# Reading a nanobody interface, one swap at a time

The target is a bacterial histidine kinase.

Target sequence: MFSFSDTDLNNLPISLQALIADDDNLISVLANTSALLNQYLPEINWVGFYLLNAQNVLTLGPFQGKIACTRIPVGKGVCGQAVAQNKVLRIDDVHQFAGHIACDSASNAEIVLPLYHQGKIIGVLDIDSPKFARFTEQDQHILERCMQQLTDHLSTLNI

Starting nanobody sequence: EVQLVESGGGVVQPGGSLRLSCAASGFTAKVIEDYWYRQAAGIERELIASIFVGGLTRYVDSVKGRFTISRDNSENTMYLQMNSLRAEDTGLYYCATEALKRGLAFDVWGQGTLVTVSS

A model of the two together, with the target as the first chain:
């Protein structure tokens, strides 16, 4: 298996934009975004999207990792709270998070970033790690830049 | 038709440097990832470095810190800067490109350029 330098993660947002630029299908865009992040982020065990349905329930979208919860109500778990609070949640220890939904007992840290389309939350990016405090402020910055590229691309699609 | 042509190989002393080029012609597809492979005599071809679209790079441990892959999109050319060369770096060096055309993936390979590291 290859290794890569930490400086290459600063290129992750640009590589995401370049990867998805020609893809006009929401499912394949989210699937390849999950695949890119899974391939290049070290020490994670799950990465994927949940998408809001008409009943304000996050439904499982494209992902990489083990079997996951298929439905998460807004306000429940880290994903549901990220939607309810309309902000990024970066959790060093999911077992200290009130209302945590334990879809995978191997996960110890989690970061959830809201996904926007035309100013509205349409879902979240969710990333889990078996390593406590895996997601640092620098990781959050890089992922926020990735989400900006994704949001900019989605703004050109009818979804 | 897409073609890849390597250049820049040659004979160099241990500790020396070489810069390999891989020029693409006839290219109308989207490049996803470019690769350098090398093949020593009697051994299967090995992947040694890659550069993903947008600039993410990876290296095998035996070349990390000595070799640098890069791409000039305006010239449609990929490079491998090889420093601190060792005898075990001797071999044929191939470039390859993974590309998409209308969502369909395909590979293109160069013919190889010989690098010999000897005193």
């Amino acid at each position: 298996m290859f290794s890569f330098s930490d400086t290459d993660l600063n290129n992750l947002p640009i590589s995401l934009q370049a990867l998805i630029a020609d893809d006009d299908n929401l499912i394949s865009v989210l699937a390849n975004t999950s695949a890119l992040l899974n391939q290049y982020l070290p020490e994670i065990n799950w990465v994927g999207f949940y998408l809001l349905n008409a009943q304000n329930v996050l439904t499982l979208g494209p992902f990489q990792g083990k079997i996951a919860c298929t439905r998460i109500p807004v306000g429940k778990g880290v994903c549901g709270q990220a939607v309810a609070q309309n902000k990024v949640l970066r959790i060093d220890d999911v077992h200290q998070f009130a209302g945590h939904i334990a879809c995978d007992s191997a996960s110890n840290a989690e970061i959830v970033l809201p996904l926007y389309h035309q100013g509205k939350i349409i879902g979240v990016l969710d990333i889990d790690s078996p390593k406590f405090a895996r997601f640092t402020e620098q990781d959050q910055h890089i992922l926020e830049r990735c989400m900006q590229q994704l949001t900019d691309h989605l703004s050109t699609l009818n979804i | 038709e897409v073609q890849l042509v390597e250049s820049g190989g040659g004979v160099v002393q241990p500790g020396g440097s070489l810069r390999l080029s891989c020029a693409a012609s006839g290219f109308t597809a989207k490049v996803i990832e470019d690769y350098w492979y090398r093949q020593a005599a009697g051994i299967e071809r090995e992947l040694i470095a890659s550069i993903f679209v947008g600039g993410l790079t990876r290296y095998v441990d035996s070349v990390k810190g000595r070799f640098t892959i890069s791409r000039d999109n305006s010239e449609n050319t990929m490079y491998l800067q090889m420093n601190s060369l060792r005898a075990e770096d001797t071999g044929l060096y191939y470039c390859a490109t993974e590309a998409l055309k209308r969502g369909l993936a395909f590979d293109v390979w160069g013919q190889g350029t010989l690098v010999t590291v000897s005193s």

Every structure here is a computed model, and every binding effect is a prediction rather than a measurement.

## Val53→Asn

Would the Val53→Asn design be expected to bind less well than the starting nanobody, our first reference? Yes, far weaker binding is predicted.

Binder Val53 (numbered sequentially along the chain) lies in the CDR2 loop. Its backbone hydrogen-bonds to target Ser15, and it rests against target Ala18. The Asn design cannot be placed reliably, so its contacts are unknown, but a polar amide may suit this nonpolar spot poorly. Val53 stays.

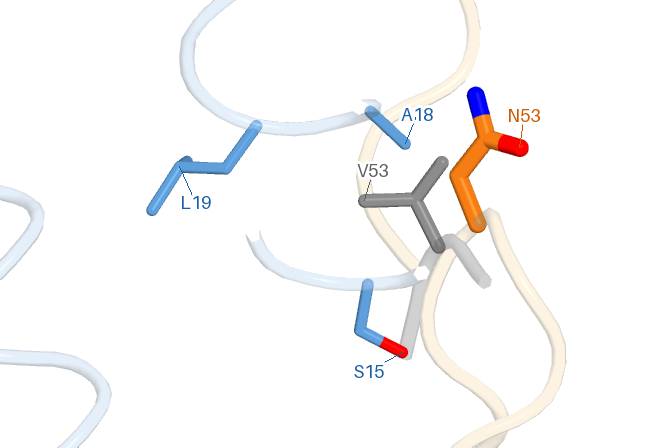
Val53→Asn, with the old side chain in gray, the new one in orange and target Ser15, Ala18 and Leu19 in blue. Here and below, any dashes link polar atoms that lie close in one sampled model; the discussion ignores those that don't recur across predictions.

## Lys30→Phe

Is the Lys30→Phe design predicted to bind more strongly? No, it is predicted to bind far more weakly than the reference.

In CDR1, Lys30 forms a salt bridge with target Asp22 and hydrogen-bonds to the target backbone at Ala18 and Leu19. The Phe model is too uncertain to read, but an uncharged ring can supply neither interaction, which probably explains the drop. Lys30 is kept.

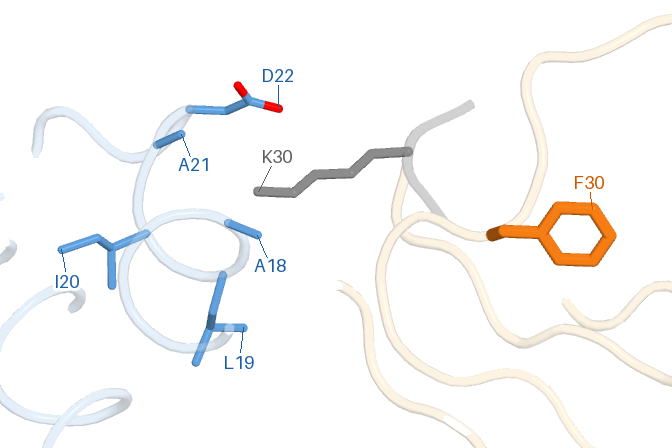
Lys30→Phe, laid onto the reference pose beside target Ala18 through Asp22.

## Gly55→Thr

Would Gly55→Thr hurt how this binder sticks to the target? Yes, it is predicted to hurt badly, so the reference stands.

The backbone of Gly55, in CDR2, hydrogen-bonds to target Asn11. With Thr, no dependable arrangement emerges. Glycine fits tight spaces and adopts backbone angles that branched residues resist, and either property could matter here.

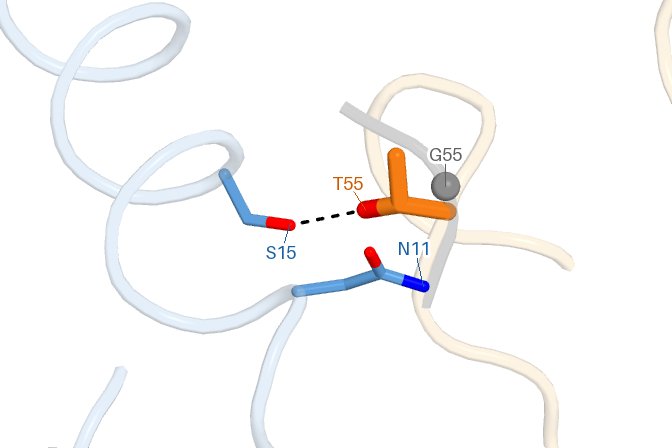
Gly55→Thr beside target Asn11 and Ser15.

## Phe52→Trp

Does Phe52→Trp make the association less stable? Yes, the modelled association becomes much less stable, and Phe52 remains.

This CDR2 ring nestles against target Ser15, Leu19 and Leu36. Trp is aromatic too, yet its design has no trustworthy placement on the target. Perhaps the double ring is too large for the space that Phe fills.

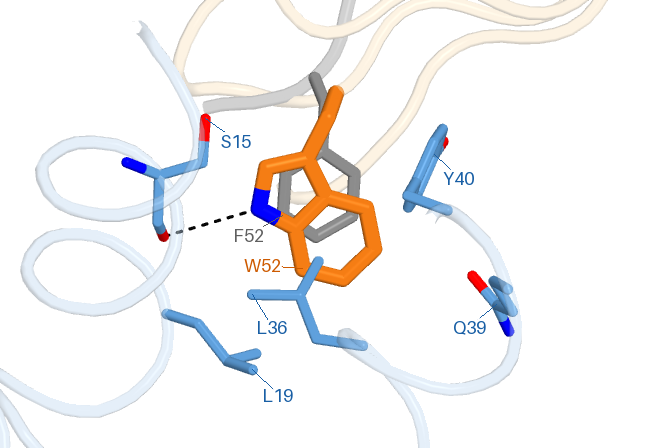
Phe52→Trp among target Ser15, Leu19, Leu36, Gln39 and Tyr40.

## Gly55→Val

What would you expect if Gly55→Val were applied to the reference? Weaker binding is the expected result.

Val55 touches target Asn11 but lacks glycine's backbone hydrogen bond to it. Nearby, binder Val53 also trades its hydrogen bond to target Ser15 for simple contact. Thr and Val both branch close to the backbone, which suggests that such side chains disturb this loop whatever their polarity. Gly55 stays.

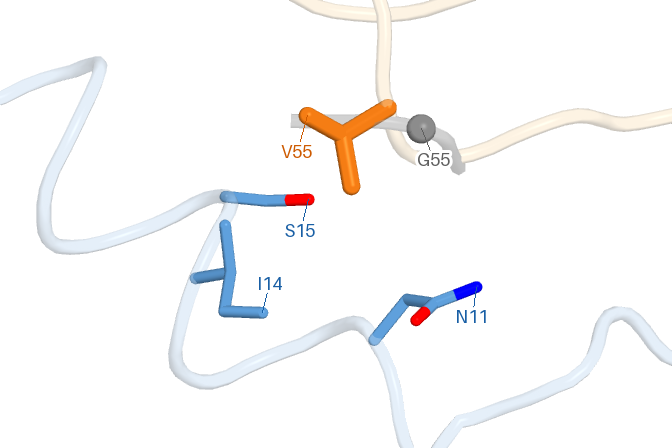
Gly55→Val beside target Asn11, Ile14 and Ser15.

## Lys30→Ile

Would the Lys30→Ile design be expected to bind less well than the reference? Yes, weaker binding is predicted, and the swap is dropped.

Where Ile30 would sit is uncertain. Like Phe, however, it has no charge to pair with target Asp22 and no side-chain donor for the target backbone. Both results point to lysine's charged tip as the useful feature.

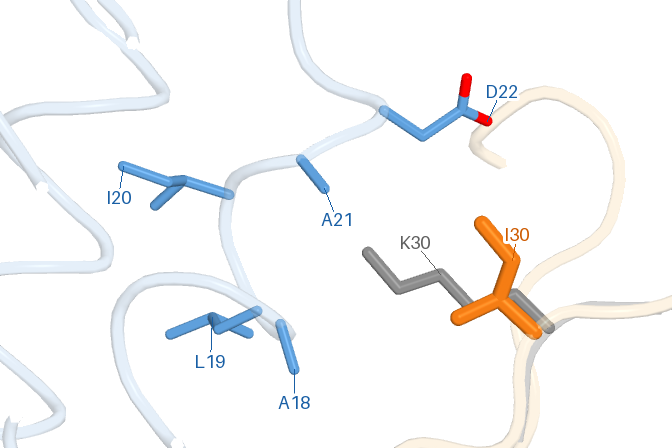
Lys30→Ile near target Ala18 through Asp22.

## Arg58→Gln

Is the Arg58→Gln design predicted to bind more strongly? No, its predicted binding is comparable, so the reference keeps Arg58.

In CDR2, Arg58 lies against target Phe4, Gln39 and Tyr40. Gln keeps the contacts with both rings and exchanges target Gln39 for Thr7, while binder Val60 loses touch with target Phe2. A side chain long enough to reach the rings may matter more here than positive charge.

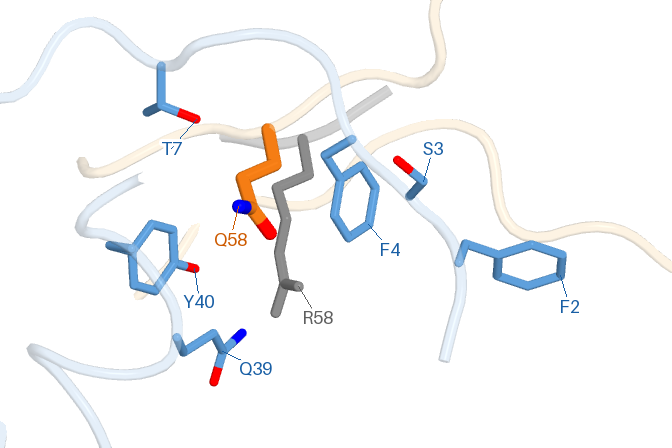
Arg58→Gln with target Phe2, Ser3, Phe4, Thr7, Gln39 and Tyr40.

## Val53→Ile

Would Val53→Ile hurt the binder's hold on the target? No, it is predicted to help.

Ile keeps the backbone hydrogen bond to target Ser15 and the contact with Ala18, and it also reaches target Leu19. Binder Ile32 now meets Leu19 as well. The extra carbon plausibly fills out a hydrophobic patch against the target helix. This design becomes the reference.

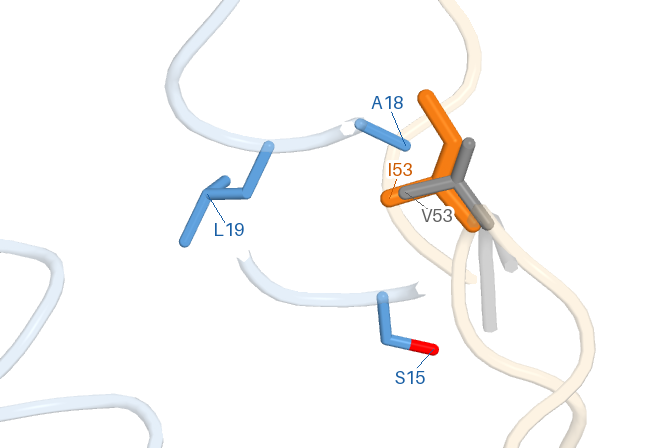
Val53→Ile beside target Ser15, Ala18 and Leu19.

## Ile53→Met

Does Ile53→Met make the association less stable? Yes, its computed stability falls, so Ile53 is retained.

Met has the same target partners as Ile: Ser15, Ala18 and Leu19. The differences lie elsewhere. Binder Leu47 gains contact with target Phe4, but binder Ile32 leaves Leu19, and binder Lys30 loses its hydrogen bond to Ala18 and its close packing with Asp22. The longer, more flexible Met may support neighboring CDR1 less well.

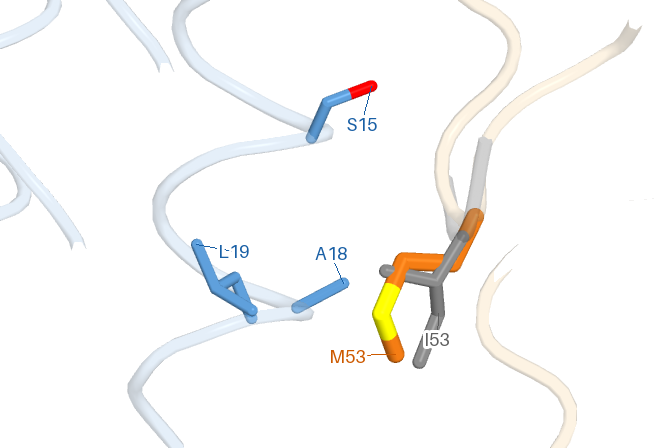
Ile53→Met beside target Ser15, Ala18 and Leu19.

## Ile32→Phe

What would you expect from applying Ile32→Phe in CDR1? The predicted result is weaker binding.

Phe touches target Leu19 just as Ile does. However, binder Ile53 loses contact with Leu19, and binder Lys30 loses both its hydrogen bond to that residue's backbone and its packing against target Asp22. The ring seems to crowd out its neighbors, and the reference keeps Ile32.

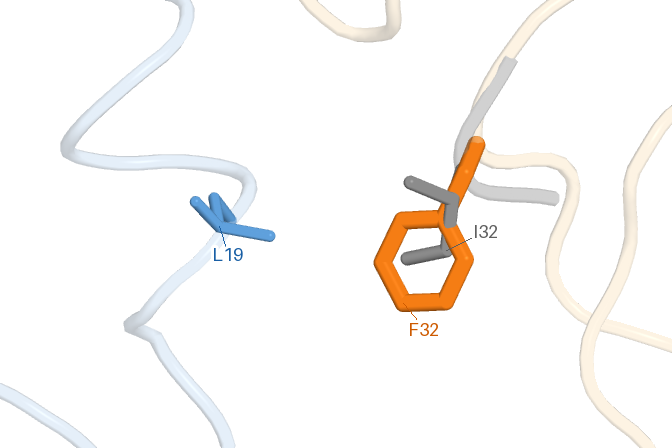
Ile32→Phe beside target Leu19.

## Gly54→Trp

Would the Gly54→Trp design be expected to bind less well than the reference? Yes, much weaker binding is predicted, and Gly54 stays.

This CDR2 glycine only grazes target Asn11, Ile14, Ser15 and Ala18. Such light contact can suggest a gap to fill, but the Trp design finds no convincing fit. The loop may pass too close to the target helix to admit a large ring.

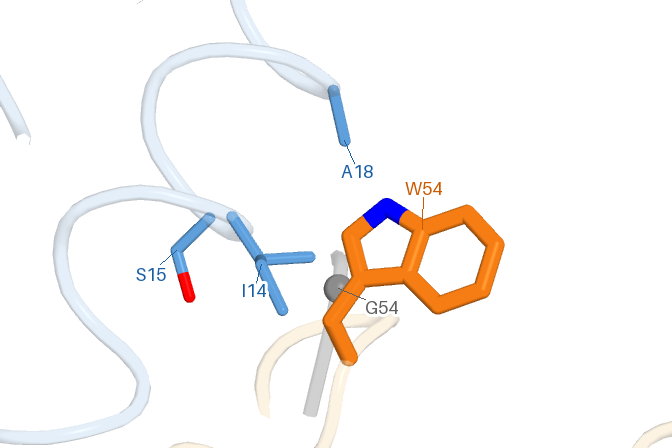
Gly54→Trp near target Ile14, Ser15 and Ala18.

## Ala105→Leu

Is the Ala105→Leu design predicted to bind more strongly? Yes, stronger binding is predicted.

Neither Ala nor Leu at this CDR3 position touches the target consistently. Elsewhere, in the binder's framework, Leu47 gains contact with target Phe4, and Lys64 gains a hydrogen bond to the backbone of target Asp6. The effect may be indirect, and the contacts do not show how it arises. Leu105 joins Ile53 in the reference.

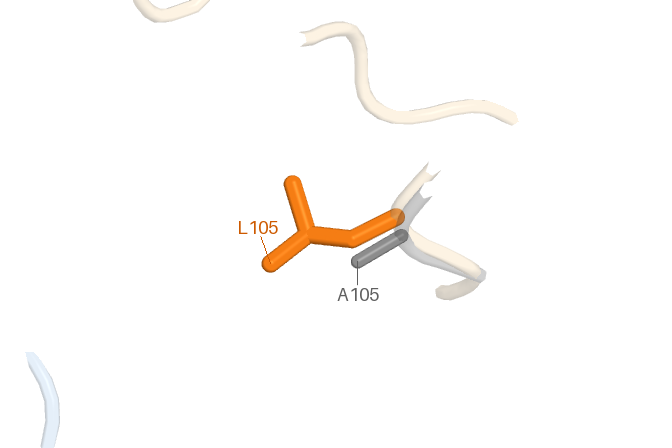
Ala105→Leu, with no target residue close enough to draw.

## Gly54→Phe

Would Gly54→Phe hurt how the binder sticks? Yes, it is predicted to hurt greatly, so the swap is set aside.

Where Gly barely reaches the target, Phe presses on Ile14 and Ala18 and makes a backbone hydrogen bond to Asn11. Binder Asp61 also gains a hydrogen bond to target Ser3. Yet binder Lys30 and Leu56 lose packing against target Asp22 and Leu9 respectively, and binder Lys64 loses its bond to Asp6. As with Trp, bulk may be the trouble, with local gains disturbing the wider fit.

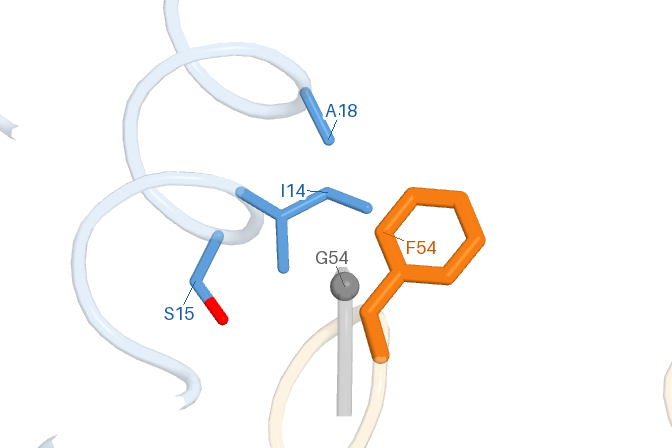
Gly54→Phe near target Ile14, Ser15 and Ala18.

## Leu100→Arg

Does Leu100→Arg make the association less stable? No, predicted stability is about the same, and Leu100 remains.

In CDR3, Leu100 has no lasting target contact, whereas Arg forms a salt bridge with target Asp22 and a hydrogen bond to the backbone of target Leu19. These gains do not explain the level result. Possibly they add little because binder Lys30 already serves both partners.

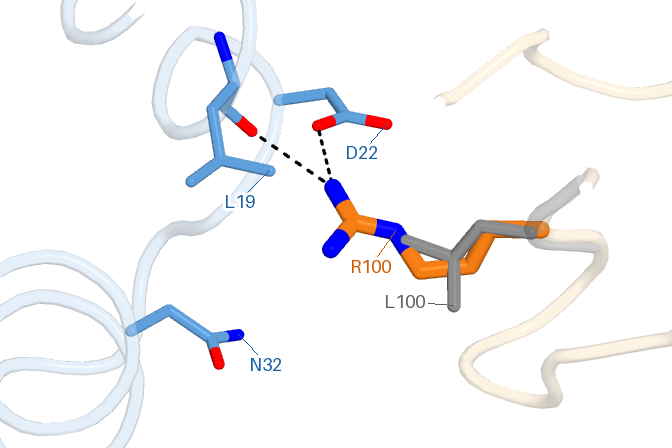
Leu100→Arg near target Leu19, Asp22 and Asn32.

## Ser50→Phe

What would you expect if Ser50→Phe were applied in CDR2? This design is expected to bind more weakly than the reference.

Ser50 makes no consistent contact with the target. Phe reaches target Phe2, but binder Leu56 loses contact with target Leu9. The added ring may unsettle the fit along the target's N-terminal loop, so Ser50 stays.

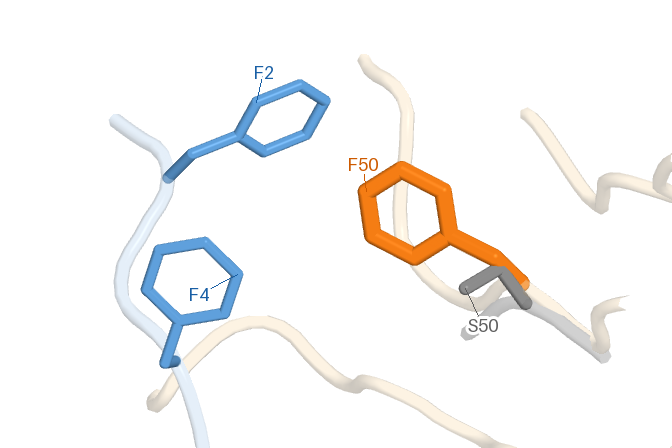
Ser50→Phe beside target Phe2 and Phe4.

## The resulting design and what the target wants

The best design carries Val53→Ile and Ala105→Leu. It is predicted to bind far better than the start, and its interface is modelled with confidence.

Final sequence: EVQLVESGGGVVQPGGSLRLSCAASGFTAKVIEDYWYRQAAGIERELIASIFIGGLTRYVDSVKGRFTISRDNSENTMYLQMNSLRAEDTGLYYCATEALKRGLLFDVWGQGTLVTVSS

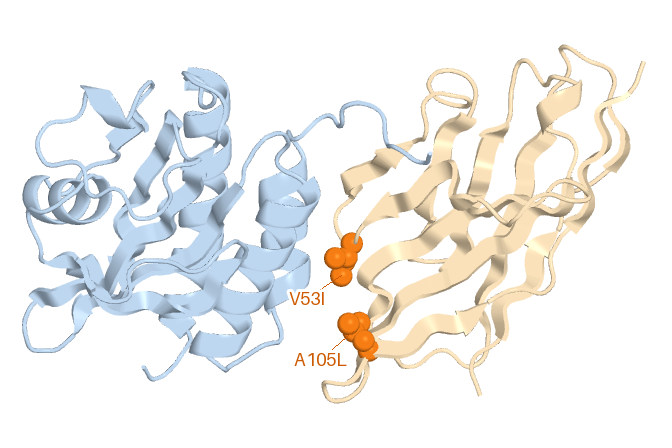
The whole complex, with the target in pale blue, the binder in pale orange and binder Ile53 and Leu105 as orange spheres.

The predictions favor a hydrophobic CDR2 with carefully sized side chains. Binder Phe52 sits against target Ser15, Leu19, Leu36 and Tyr40, binder Ile53 covers target Ala18 and Leu19, and binder Leu56 meets a patch that includes target Leu9, Leu12 and Tyr40. Backbone hydrogen bonds from binder positions 53, 55, 57 and 59 reach target Ser15, Asn11, Thr7 and Ser5 respectively.

Around this core, the models favor a positively charged hydrogen-bond donor at binder position 30, facing target Asp22, while framework Leu47 and Val60 provide nonpolar contact with target Phe2. Leu is preferred to Ala at binder position 105, apparently indirectly. Position 58 accepts Arg or Gln, and position 100 accepts Leu or Arg.

In the binder, the predictions argue for keeping Gly54 and Gly55, and against hydrophobic replacements for Lys30, Asn or Met at 53, Trp at 52, and Phe at 32 or 50. A new contact seems most useful when it leaves the existing ones intact.